# An antibody Fv against an EthD domain protein

The target was an EthD domain-containing protein from Verruconis gallopava: MTVTVTVLYPPGKFDLDYYLNKHIPLVAKVWGPKGMKDWRVVKNGPGPDGADAPYQIACVITFDSAESLQAALTDPGSKEVFEDPKNYTDEVSRKAIFLAGETVASG

The starting Fv, each chain numbered sequentially: VH: EVKLVESGGGLVKPGGSLKLSCAASGFTFDILTMSWVRQSPEKRLEWVAEVFVPLDSKYYPDTVTGRFTISRDNAKNILYLEMSSLRSEDTAMYYCTRLDIKPFEYIWKGYWGQGTLVTVSA VL: DILLTQSPASLSASVGETVTITCRASENIEGYLAWYQQKQGKSPQLLVYNADFLAEGVPSRFSGSGSDTQFSLKINTLQPEDFGTYYCQHYNNYPRTFGGGTKLEIK

Predicted starting complex, target first:
């Protein structure tokens, strides 16, 4: 059963160019060997009422299994991944939401 | 500061059952695992149950599979170990453990309770 | 199951000495190894994870090293509070297993 990790970043200072060109490649380097399959980054626009999205950036990452996610999170290289947010955001990363779940369907 | 307190141990005859509890206080957003580890009278340590918290995945060694069940009550911050078909070899001090990883610094912090004694004797 | 063999089983040393204890794995466990300290009458406490990272609050006189199948814990300039039993544990896969322990006694 594949699993997903969803990271949601609230509004604030966010260097998307660094995120896409430095952070995501770092994540792929460290977690690719540990069963990370793919990723998607979404930049959210304002809602129907014109207000800012409650989460400006979402990243969805797919892993082969729960055991693959566990191995990734306990890998020594994950220190660099978890410390990298200081390079693309400030207080926003401390308020990011990290969700893990089973992928129940896709189309 | 996180504190873990086990209870529910005691003397039980072979074939009997016990339910251990581990009450946690304190909060963190970076809990990775919660586990039960036992220490025999000979001081050998054996891991006997674990939950991988992000996905609520549960794991057991062959020595206890089918006899032990780990579970959580998140609202009360309690971890349980239900034990059945107990054997003399299950006699040990049972520790509740928790592993946290600090965000942004990736520093591990492990917490262990004081243990609760389970004695299986005829 | 992965067998962890610790040596020596017991060791006598004086305050101020430097000691090294070892842990050998029956299979390659990369760097997925932790060290625990258990003082007399107390529960174990995490000292080292991922072979060479110190857990929060652990004094720098402790250091871990090794990879794959050979690992060491070094304690520089022993203090009175360092006497007790030391265990290695792996988390490369399931089940998690512990070494048999090394008892460090005051000479």
């Amino acid at each position: 059963m594949t699993v997903t990790v969803t990271v949601l970043y609230p509004p604030g200072k966010f260097d998307l160019d660094y995120y896409l060109n430095k952070h995501i490649p770092l994540v792929a380097k460290v977690w690719g060997p540990k069963g990370m399959k793919d990723w998607r980054v979404v930049k959210n626009g304002p809602g129907p009422d014109g207000a800012d999205a409650p989460y400006q950036i979402a990243c969805v990452i797919t892993f082969d299994s729960a055991e693959s996610l566990q191995a990734a999170l306990t890998d020594p290289g994950s220190k660099e991944v978890f410390e990298d947010p200081k390079n693309y955001t400030d207080e926003v990363s401390r308020k990011a939401i990290f969700l893990a779940g089973e992928t129940v369907a896709s189309g | 500061e996180v504190k873990l307190v086990e209870s529910g141990g005691g003397l039980v005859k072979p074939g009997g059952s016990l339910k251990l509890s581990c009450a946690a206080s304190g909060f963190t957003f970076d809990i990775l695992t919660m586990s039960w580890v036992r220490q025999s009278p000979e001081k050998r340590l054996e891991w006997v149950a674990e939950v991988f918290v992000p996905l609520d995945s549960k794991y057991y060694p062959d020595t206890v599979t089918g006899r032990f069940t780990i579970s959580r009550d998140n609202a009360k911050n309690i971890l349980y170990l239900e034990m059945s078909s107990l054997r003399s070899e299950d006699t040990a001090m049972y520790y509740c453990t928790r592993l946290d990883i600090k965000p942004f610094e990736y520093i591990w912090k492990g917490y262990w309770g004081q243990g609760t004694l389970v004695t299986v004797s005829a | 199951d992965i067998l962890l063999t610790q040596s020596p089983a017991s060791l006598s040393a004086s305050v101020g000495e430097t000691v090294t204890i070892t842990c050998r794995a029956s299979e390659n466990i990369e760097g997925y190894l932790a060290w625990y300290q258990q003082k007399q009458g107390k529960s174990p406490q995490l000292l080292v994870y991922n072979a060479d990272f110190l857990a929060e609050g652990v004094p720098s006189r402790f250091s871990g090293s090794g990879s794959d199948t050979q690992f060491s814990l070094k304690i520089n300039t022993l203090q009175p509070e360092d006497f007790g039993t030391y265990y290695c544990q792996h988390y490369n896969n399931y089940p998690r297993t512990f070494g048999g322990g090394t008892k460090l006694e005051i000479k």

Every structure and outcome here was computed rather than measured, each effect coming from a comparison of modelled interfaces.

## Around target Leu73

We begin with heavy Phe52 to Asp and heavy Pro54 to Trp. Phe52 had rested against target Leu69, Gln70 and Leu73, while Pro54 grazed target Ala100. Predicted binding went sharply downward, and no reliable pose emerged. A charge facing two leucines was one plausible cause, the bulky tryptophan another.

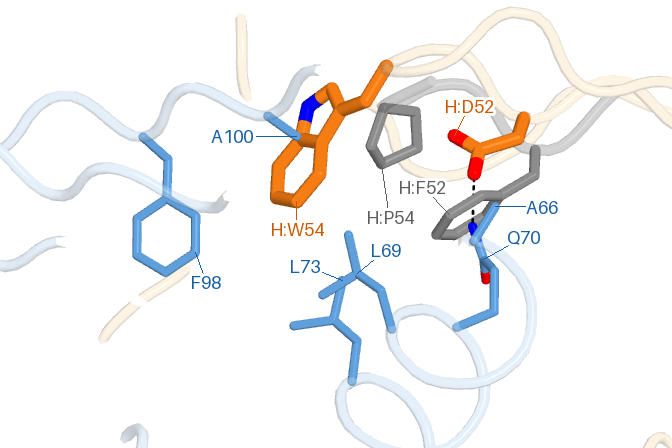
Heavy Phe52 to Asp and Pro54 to Trp near target Leu69, Leu73 and Ala100, with old side chains gray, new ones orange and target residues blue. Throughout, dashed lines are the polar contacts of just the one model drawn; some don't hold up in repeat predictions, and the text doesn't count them.

Next came heavy Leu32 to Ser, heavy Leu55 to Phe and light Tyr94 to Asn. On the target, Leu32 had touched Leu73; Leu55 had met Val3, Ala66, Ala100 and Gly101; and Tyr94 had hydrogen-bonded to Gln70. The variant was flagged for a large predicted affinity loss. Its placement was uncertain, so lost packing or crowding could only be suspected.

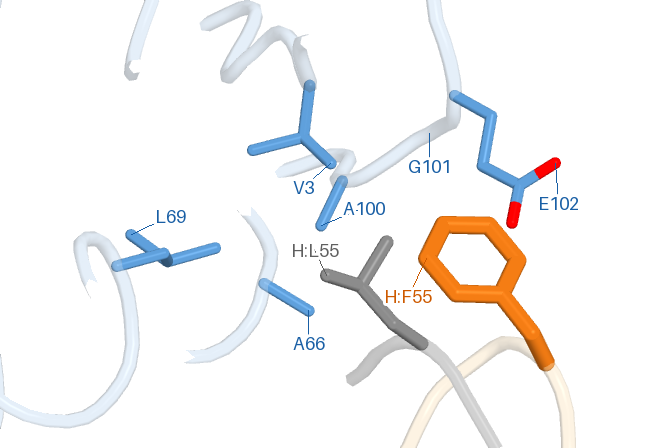
Heavy Leu55 to Phe, laid onto the earlier pose, near target Val3, Ala66 and Ala100.

The third variant combined heavy Pro54 to Thr, beside target Ala100, with heavy Tyr106 to Val and light Glu30 to Val. Tyr106 had hydrogen-bonded to the backbone of target Leu73 and Asp75 and leaned on Ser78, Lys79 and Phe82. Glu30 had formed a salt bridge with target Lys34. These mutations were expected to make binding much weaker. Thr54 and Val106 still packed against the target, but the hydrogen bonds and salt bridge were gone, probably at a cost.

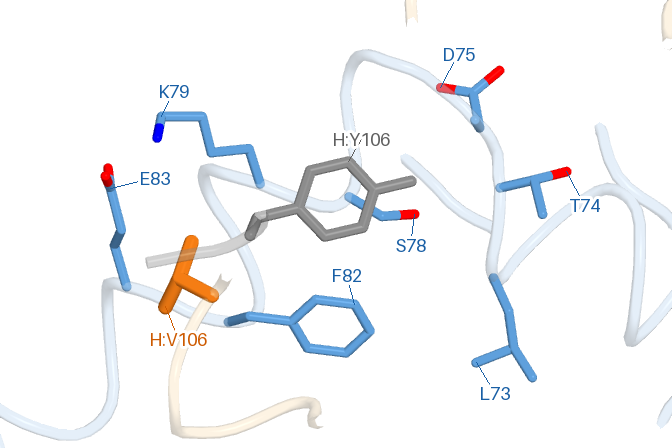
Heavy Tyr106 to Val among target Leu73, Asp75, Lys79 and Phe82.

Heavy Leu32 to Glu and heavy Phe52 to Tyr changed two residues that both touched target Leu73. The direction of predicted binding was steeply down, with no trustworthy pose. Perhaps this greasy patch could not accommodate the added charge or hydroxyl.

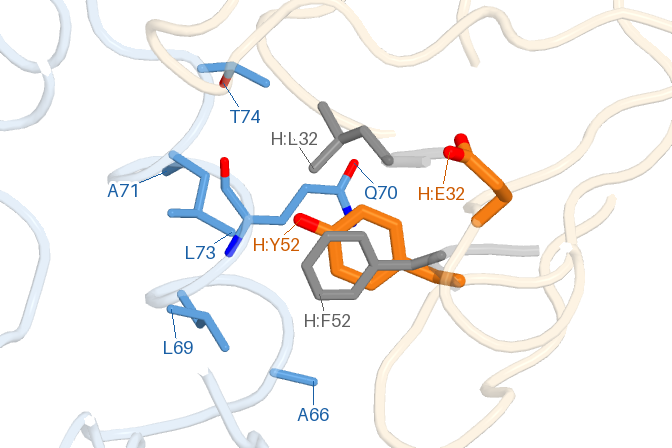
Heavy Phe52 to Tyr and Leu32 to Glu, laid onto the earlier pose, near target Leu69, Gln70 and Leu73.

## The heavy CDR3 and its neighbours

Now consider heavy Phe104 to Trp, heavy Tyr106 to His and light Phe53 to Tyr. Phe104 had lain against target Pro85 and Arg94, Tyr106 had bonded to the target backbone, and Phe53 had touched target Lys79. The prediction flagged a large affinity loss. Trp104 reached further, to target Val7 and Phe82 among others, and Tyr53 kept its contact. But His106 touched only target Lys79, so broader packing apparently could not replace the tyrosine's anchoring.

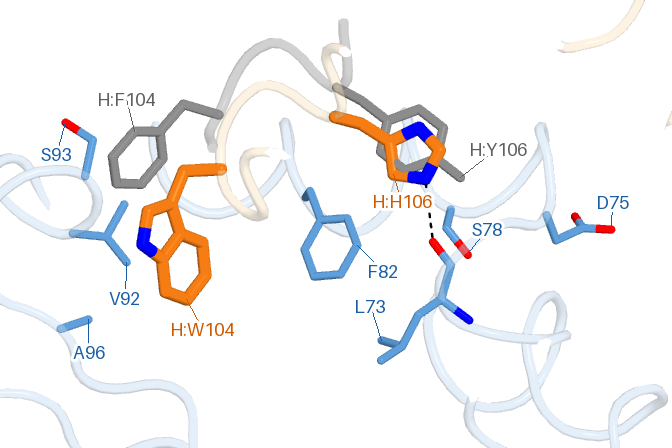
Heavy Phe104 to Trp and Tyr106 to His near target Leu73, Asp75, Phe82 and Ala96.

Heavy Ile101 to Thr came with light Arg96 to Ser. Ile101 had brushed target Leu73, and Arg96 had hydrogen-bonded to target Gln70. Adding the pair was predicted to weaken binding greatly. No dependable pose remained, possibly because smaller polar side chains left the interface underfilled.

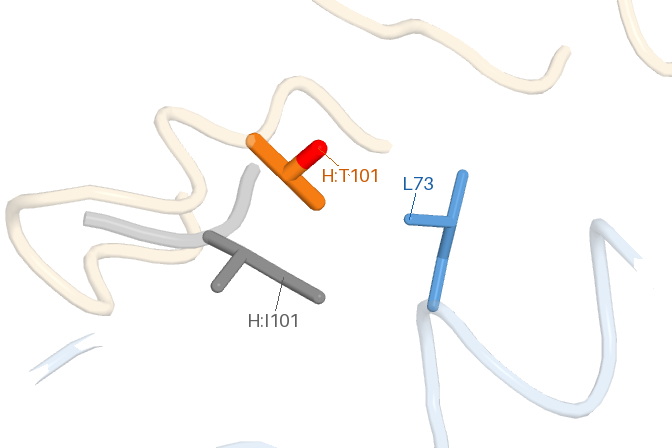
Heavy Ile101 to Thr beside target Leu73.

Then came heavy Phe104 to His, light Tyr32 to Gly and light Tyr91 to Phe. Phe104 had sat by target Pro85, Tyr32 had hydrogen-bonded to target Lys34 and Asp75, and Tyr91 had skimmed target Thr74. Modelled binding moved downward. His104 gained a hydrogen bond to the backbone of target Arg94, and Phe91 changed little. Gly32 made no lasting contact, which seemed the likeliest cost.

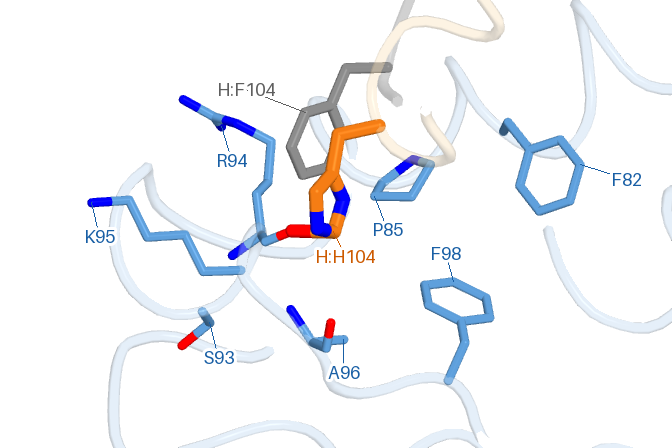
Heavy Phe104 to His near target Pro85, Arg94 and Lys95.

## Along the target's helices

The next variant paired heavy Ser57 to Ala, at the fringe of target Ala66, with light Tyr94 to Phe, removing the hydroxyl from a residue bonded to target Gln70. It was flagged for a predicted affinity gain and became the working design, carrying both mutations forward. Ala57 stayed marginal, while Phe94 settled against target Glu67. Target Gln70 lost light Arg96 too, but now bonded to heavy Glu50 and Tyr59. That exchange of partners may have helped, though neither mutation was tested alone.

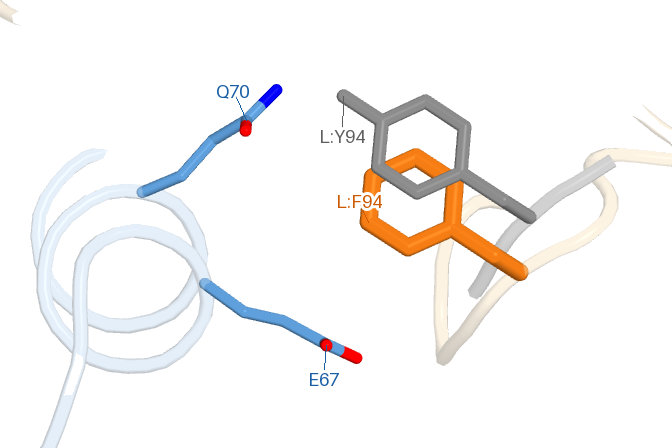
Light Tyr94 to Phe beside target Glu67 and Gln70.

On that background came heavy Leu55 to Gly, heavy Tyr106 to Phe and light Asn50 to Tyr. Leu55 had occupied the patch around target Val3, while Tyr106 and Asn50 had both bonded to target backbone, Asn50 at Thr74. The expectation was far weaker binding, and the model found no convincing pose. Losing the leucine's bulk or the tyrosine's hydroxyl could have been responsible, as could crowding at light position 50.

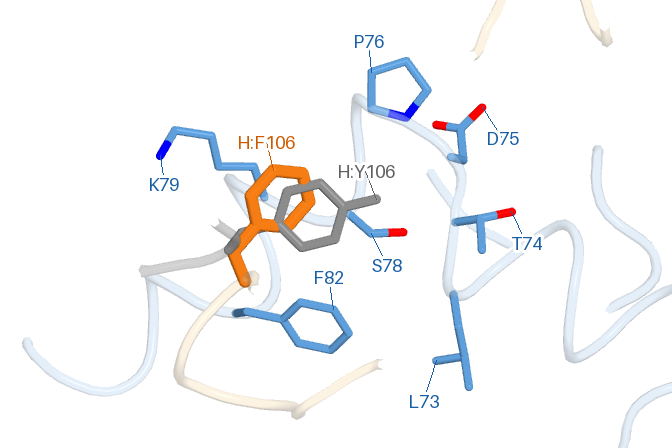
Heavy Tyr106 to Phe near target Leu73, Asp75 and Phe82.

Heavy Leu32 to Val and heavy Phe52 to Met altered the cover over target Leu73, and light Tyr32 to Asp replaced a partner of target Lys34, Asp75 and Pro76. Predicted binding fell a long way, leaving the pose unresolved. The new aspartate may have repelled target Asp75, or the hydrophobic replacements may have fitted poorly.

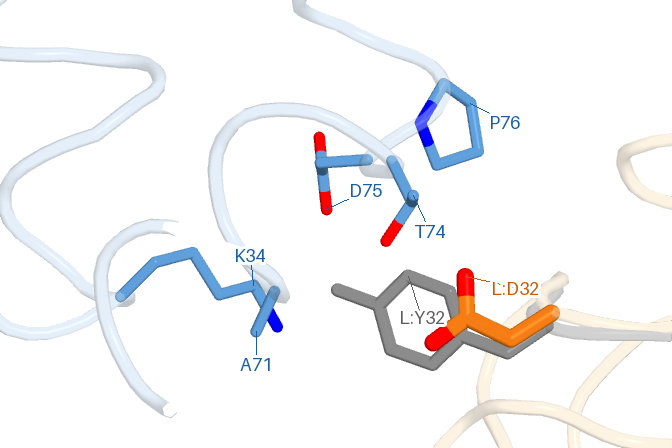
Light Tyr32 to Asp, laid onto the earlier pose, near target Lys34, Asp75 and Pro76.

Next were heavy Phe29 to Lys, heavy Ile101 to Leu and light Gly31 to Lys. Only Ile101 had any steady contact, a faint one with target Leu73. Here the flag was for a predicted affinity gain, and all three entered the working design. Leu101 packed against both target Leu73 and Phe82, Lys31 just reached target Pro76, and Lys29 stayed clear. Leucine's different branching plausibly filled the hydrophobic space better, although the lysines may have contributed.

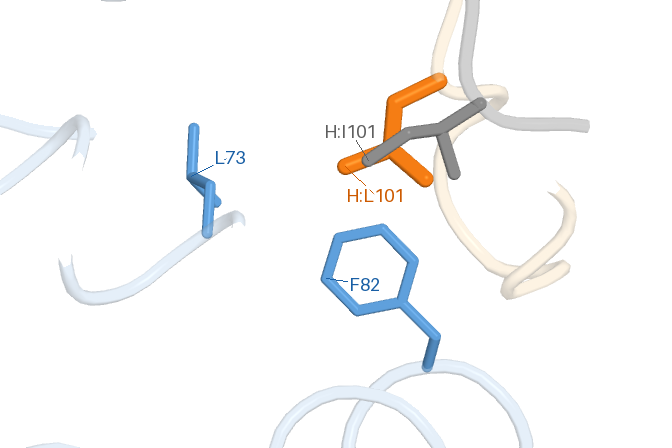
Heavy Ile101 to Leu beside target Leu73 and Phe82.

## From the target's strands to Pro76

Heavy Leu55 to Asp, heavy Leu101 to Asp and light Phe94 to Met changed the contacts with target Val3, Leu73 and Glu67, respectively. Adding them was expected to loosen binding greatly. Asp55 lay against target Val3 and the like-charged Glu102, Asp101 lost contact, and Met94 scarcely reached target Glu67. Heavy Glu50 and Tyr59 also let go of target Gln70. Charges probably suited these hydrophobic sites badly.

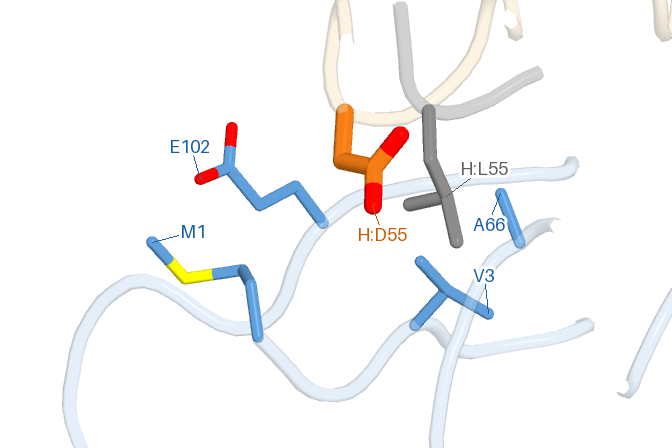
Heavy Leu55 to Asp, with the old binder laid onto the new pose, near target Val3, Ala66 and Glu102.

Heavy Phe104 to Leu, heavy Tyr106 to Gln and light Tyr32 to Leu removed three rings. On the target, Phe104 had by now met Pro85, Ser93 and Ala96, Tyr106 had bonded to the Asp75 backbone, and Tyr32 to Lys34 and Asp75. The predicted direction was downward. Leu104 touched only target Phe82, and Gln106 bonded to the target Leu73 backbone. Light Leu32 could not replace the tyrosine's hydrogen bonds, a likely part of the loss.

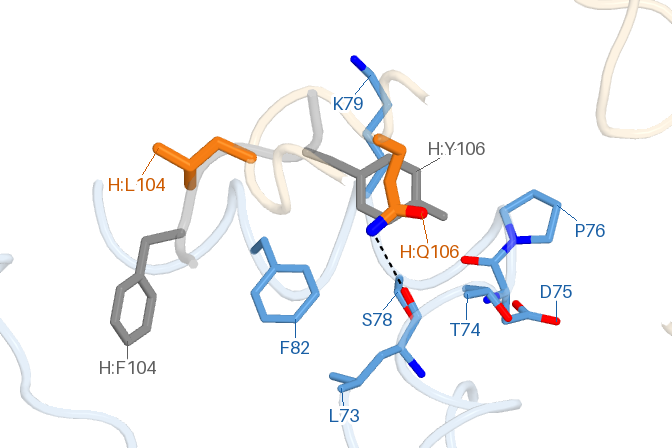
Heavy Tyr106 to Gln and Phe104 to Leu near target Leu73, Asp75 and Phe82.

Heavy Pro54 to Glu, at the edge of target Ala100, accompanied light Phe53 to Tyr, which changed a ring lying on target Pro76 and Lys79. This pair was flagged for a predicted affinity loss. Glu54 gained a hydrogen bond to the target Ala100 backbone, but Tyr53 left target Pro76 and light Asn50 lost its backbone bond. These contacts did not clearly explain the result.

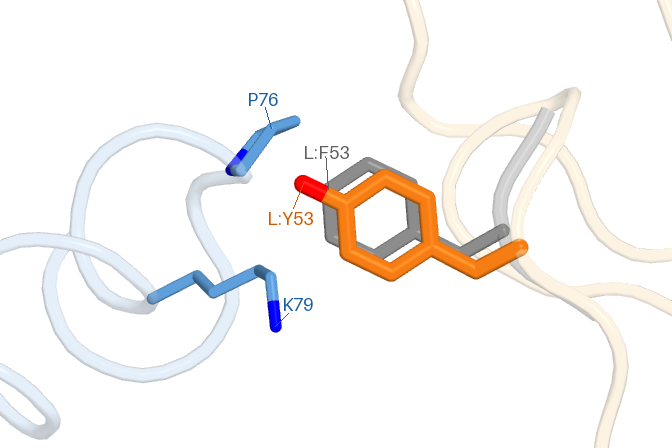
Light Phe53 to Tyr beside target Pro76 and Lys79.

Light Asn50 to Met and light Tyr91 to Leu both faced target Thr74, where Asn50 had bonded to the backbone and Tyr91 had made slight contact. Binding was predicted to be about the same, and the working design stood. Leu91 lost contact, while Met50 and heavy Tyr106 both packed against target Thr74 and Pro76. Extra packing may have offset the missing hydrogen bond.

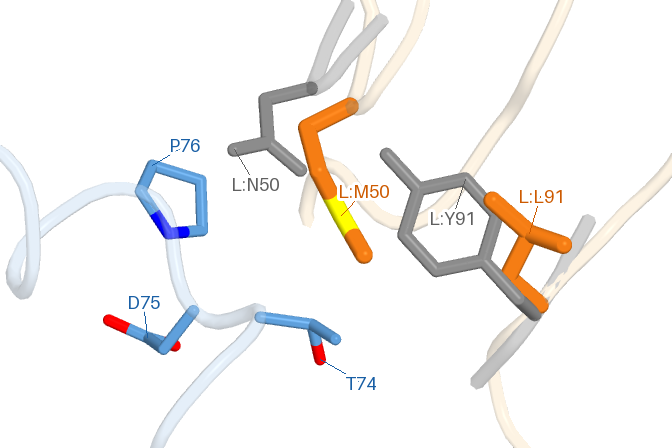
Light Asn50 to Met and Tyr91 to Leu near target Thr74, Asp75 and Pro76.

Heavy Phe52 to Ser, heavy Phe104 to Trp and light Glu30 to Gly changed partners of target Leu73, Pro85 and Lys34, respectively. Computed binding headed sharply down. Trp104 still met target Pro85, but Ser52 only grazed target Gln70 and Gly30 offered no salt bridge. Those two deficits were the likely reasons.

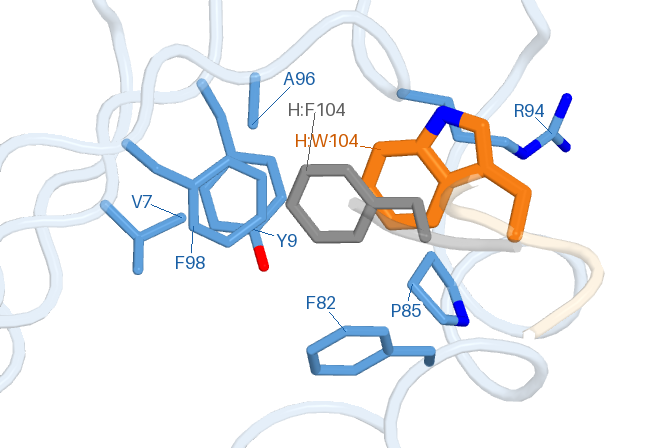
Heavy Phe104 to Trp near target Phe82, Pro85 and Arg94.

Heavy Leu55 to Met, in the patch around target Val3, came with heavy Tyr106 to Gln, at the bond to target Asp75. The flag was for a large predicted affinity loss. Met55 kept the leucine's contacts and added target Glu102. Gln106 retained its packing but made no backbone bond, and heavy Leu101 slipped off target Phe82, suggesting that the tyrosine helped position its loop.

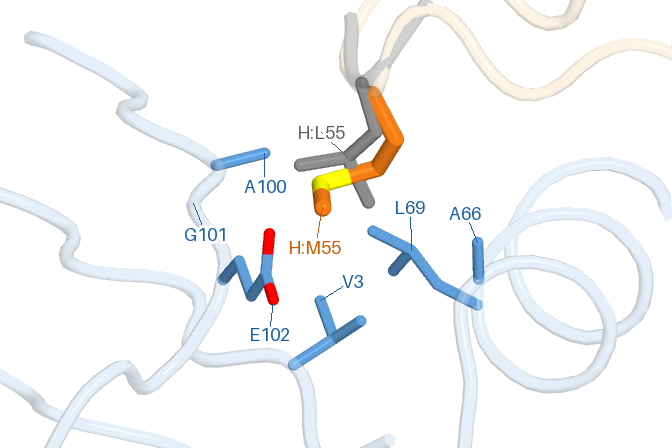
Heavy Leu55 to Met among target Val3, Ala66, Ala100 and Glu102.

## What the target wants

The best design carried heavy Phe29 to Lys, Ser57 to Ala and Ile101 to Leu, plus light Gly31 to Lys and Tyr94 to Phe. Its interface was modelled confidently, and its predicted binding was far better than the start's.

Its sequence: VH: EVKLVESGGGLVKPGGSLKLSCAASGFTKDILTMSWVRQSPEKRLEWVAEVFVPLDAKYYPDTVTGRFTISRDNAKNILYLEMSSLRSEDTAMYYCTRLDLKPFEYIWKGYWGQGTLVTVSA VL: DILLTQSPASLSASVGETVTITCRASENIEKYLAWYQQKQGKSPQLLVYNADFLAEGVPSRFSGSGSDTQFSLKINTLQPEDFGTYYCQHYNNFPRTFGGGTKLEIK

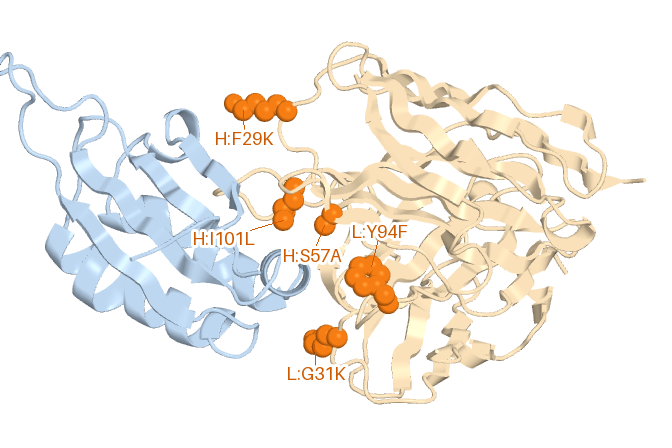
The final complex, with the target pale blue, the binder pale orange and the changed side chains as orange spheres.

Because mutations always came in groups, each preference is an inference. The predictions favored hydrophobic cover for target Leu73 and Phe82, from heavy Leu32, Phe52 and Leu101. They also favored leucine at heavy 55 by target Val3, and phenylalanine at heavy 104 by target Pro85 and at light 94 by target Glu67.

Among polar contacts, they favored tyrosines at heavy 106 and light 32, combining ring packing with hydrogen bonds around target Asp75. They also favored light Glu30 opposite target Lys34, and heavy Glu50 and Tyr59 as partners for target Gln70. Light position 50 appeared more forgiving, accepting methionine.

The predictions argued against acidic residues on the hydrophobic patches and against shrinking the aromatic anchors. Even the lookalike replacements at heavy 52, 55 and 106 appeared only in variants with much weaker predicted binding.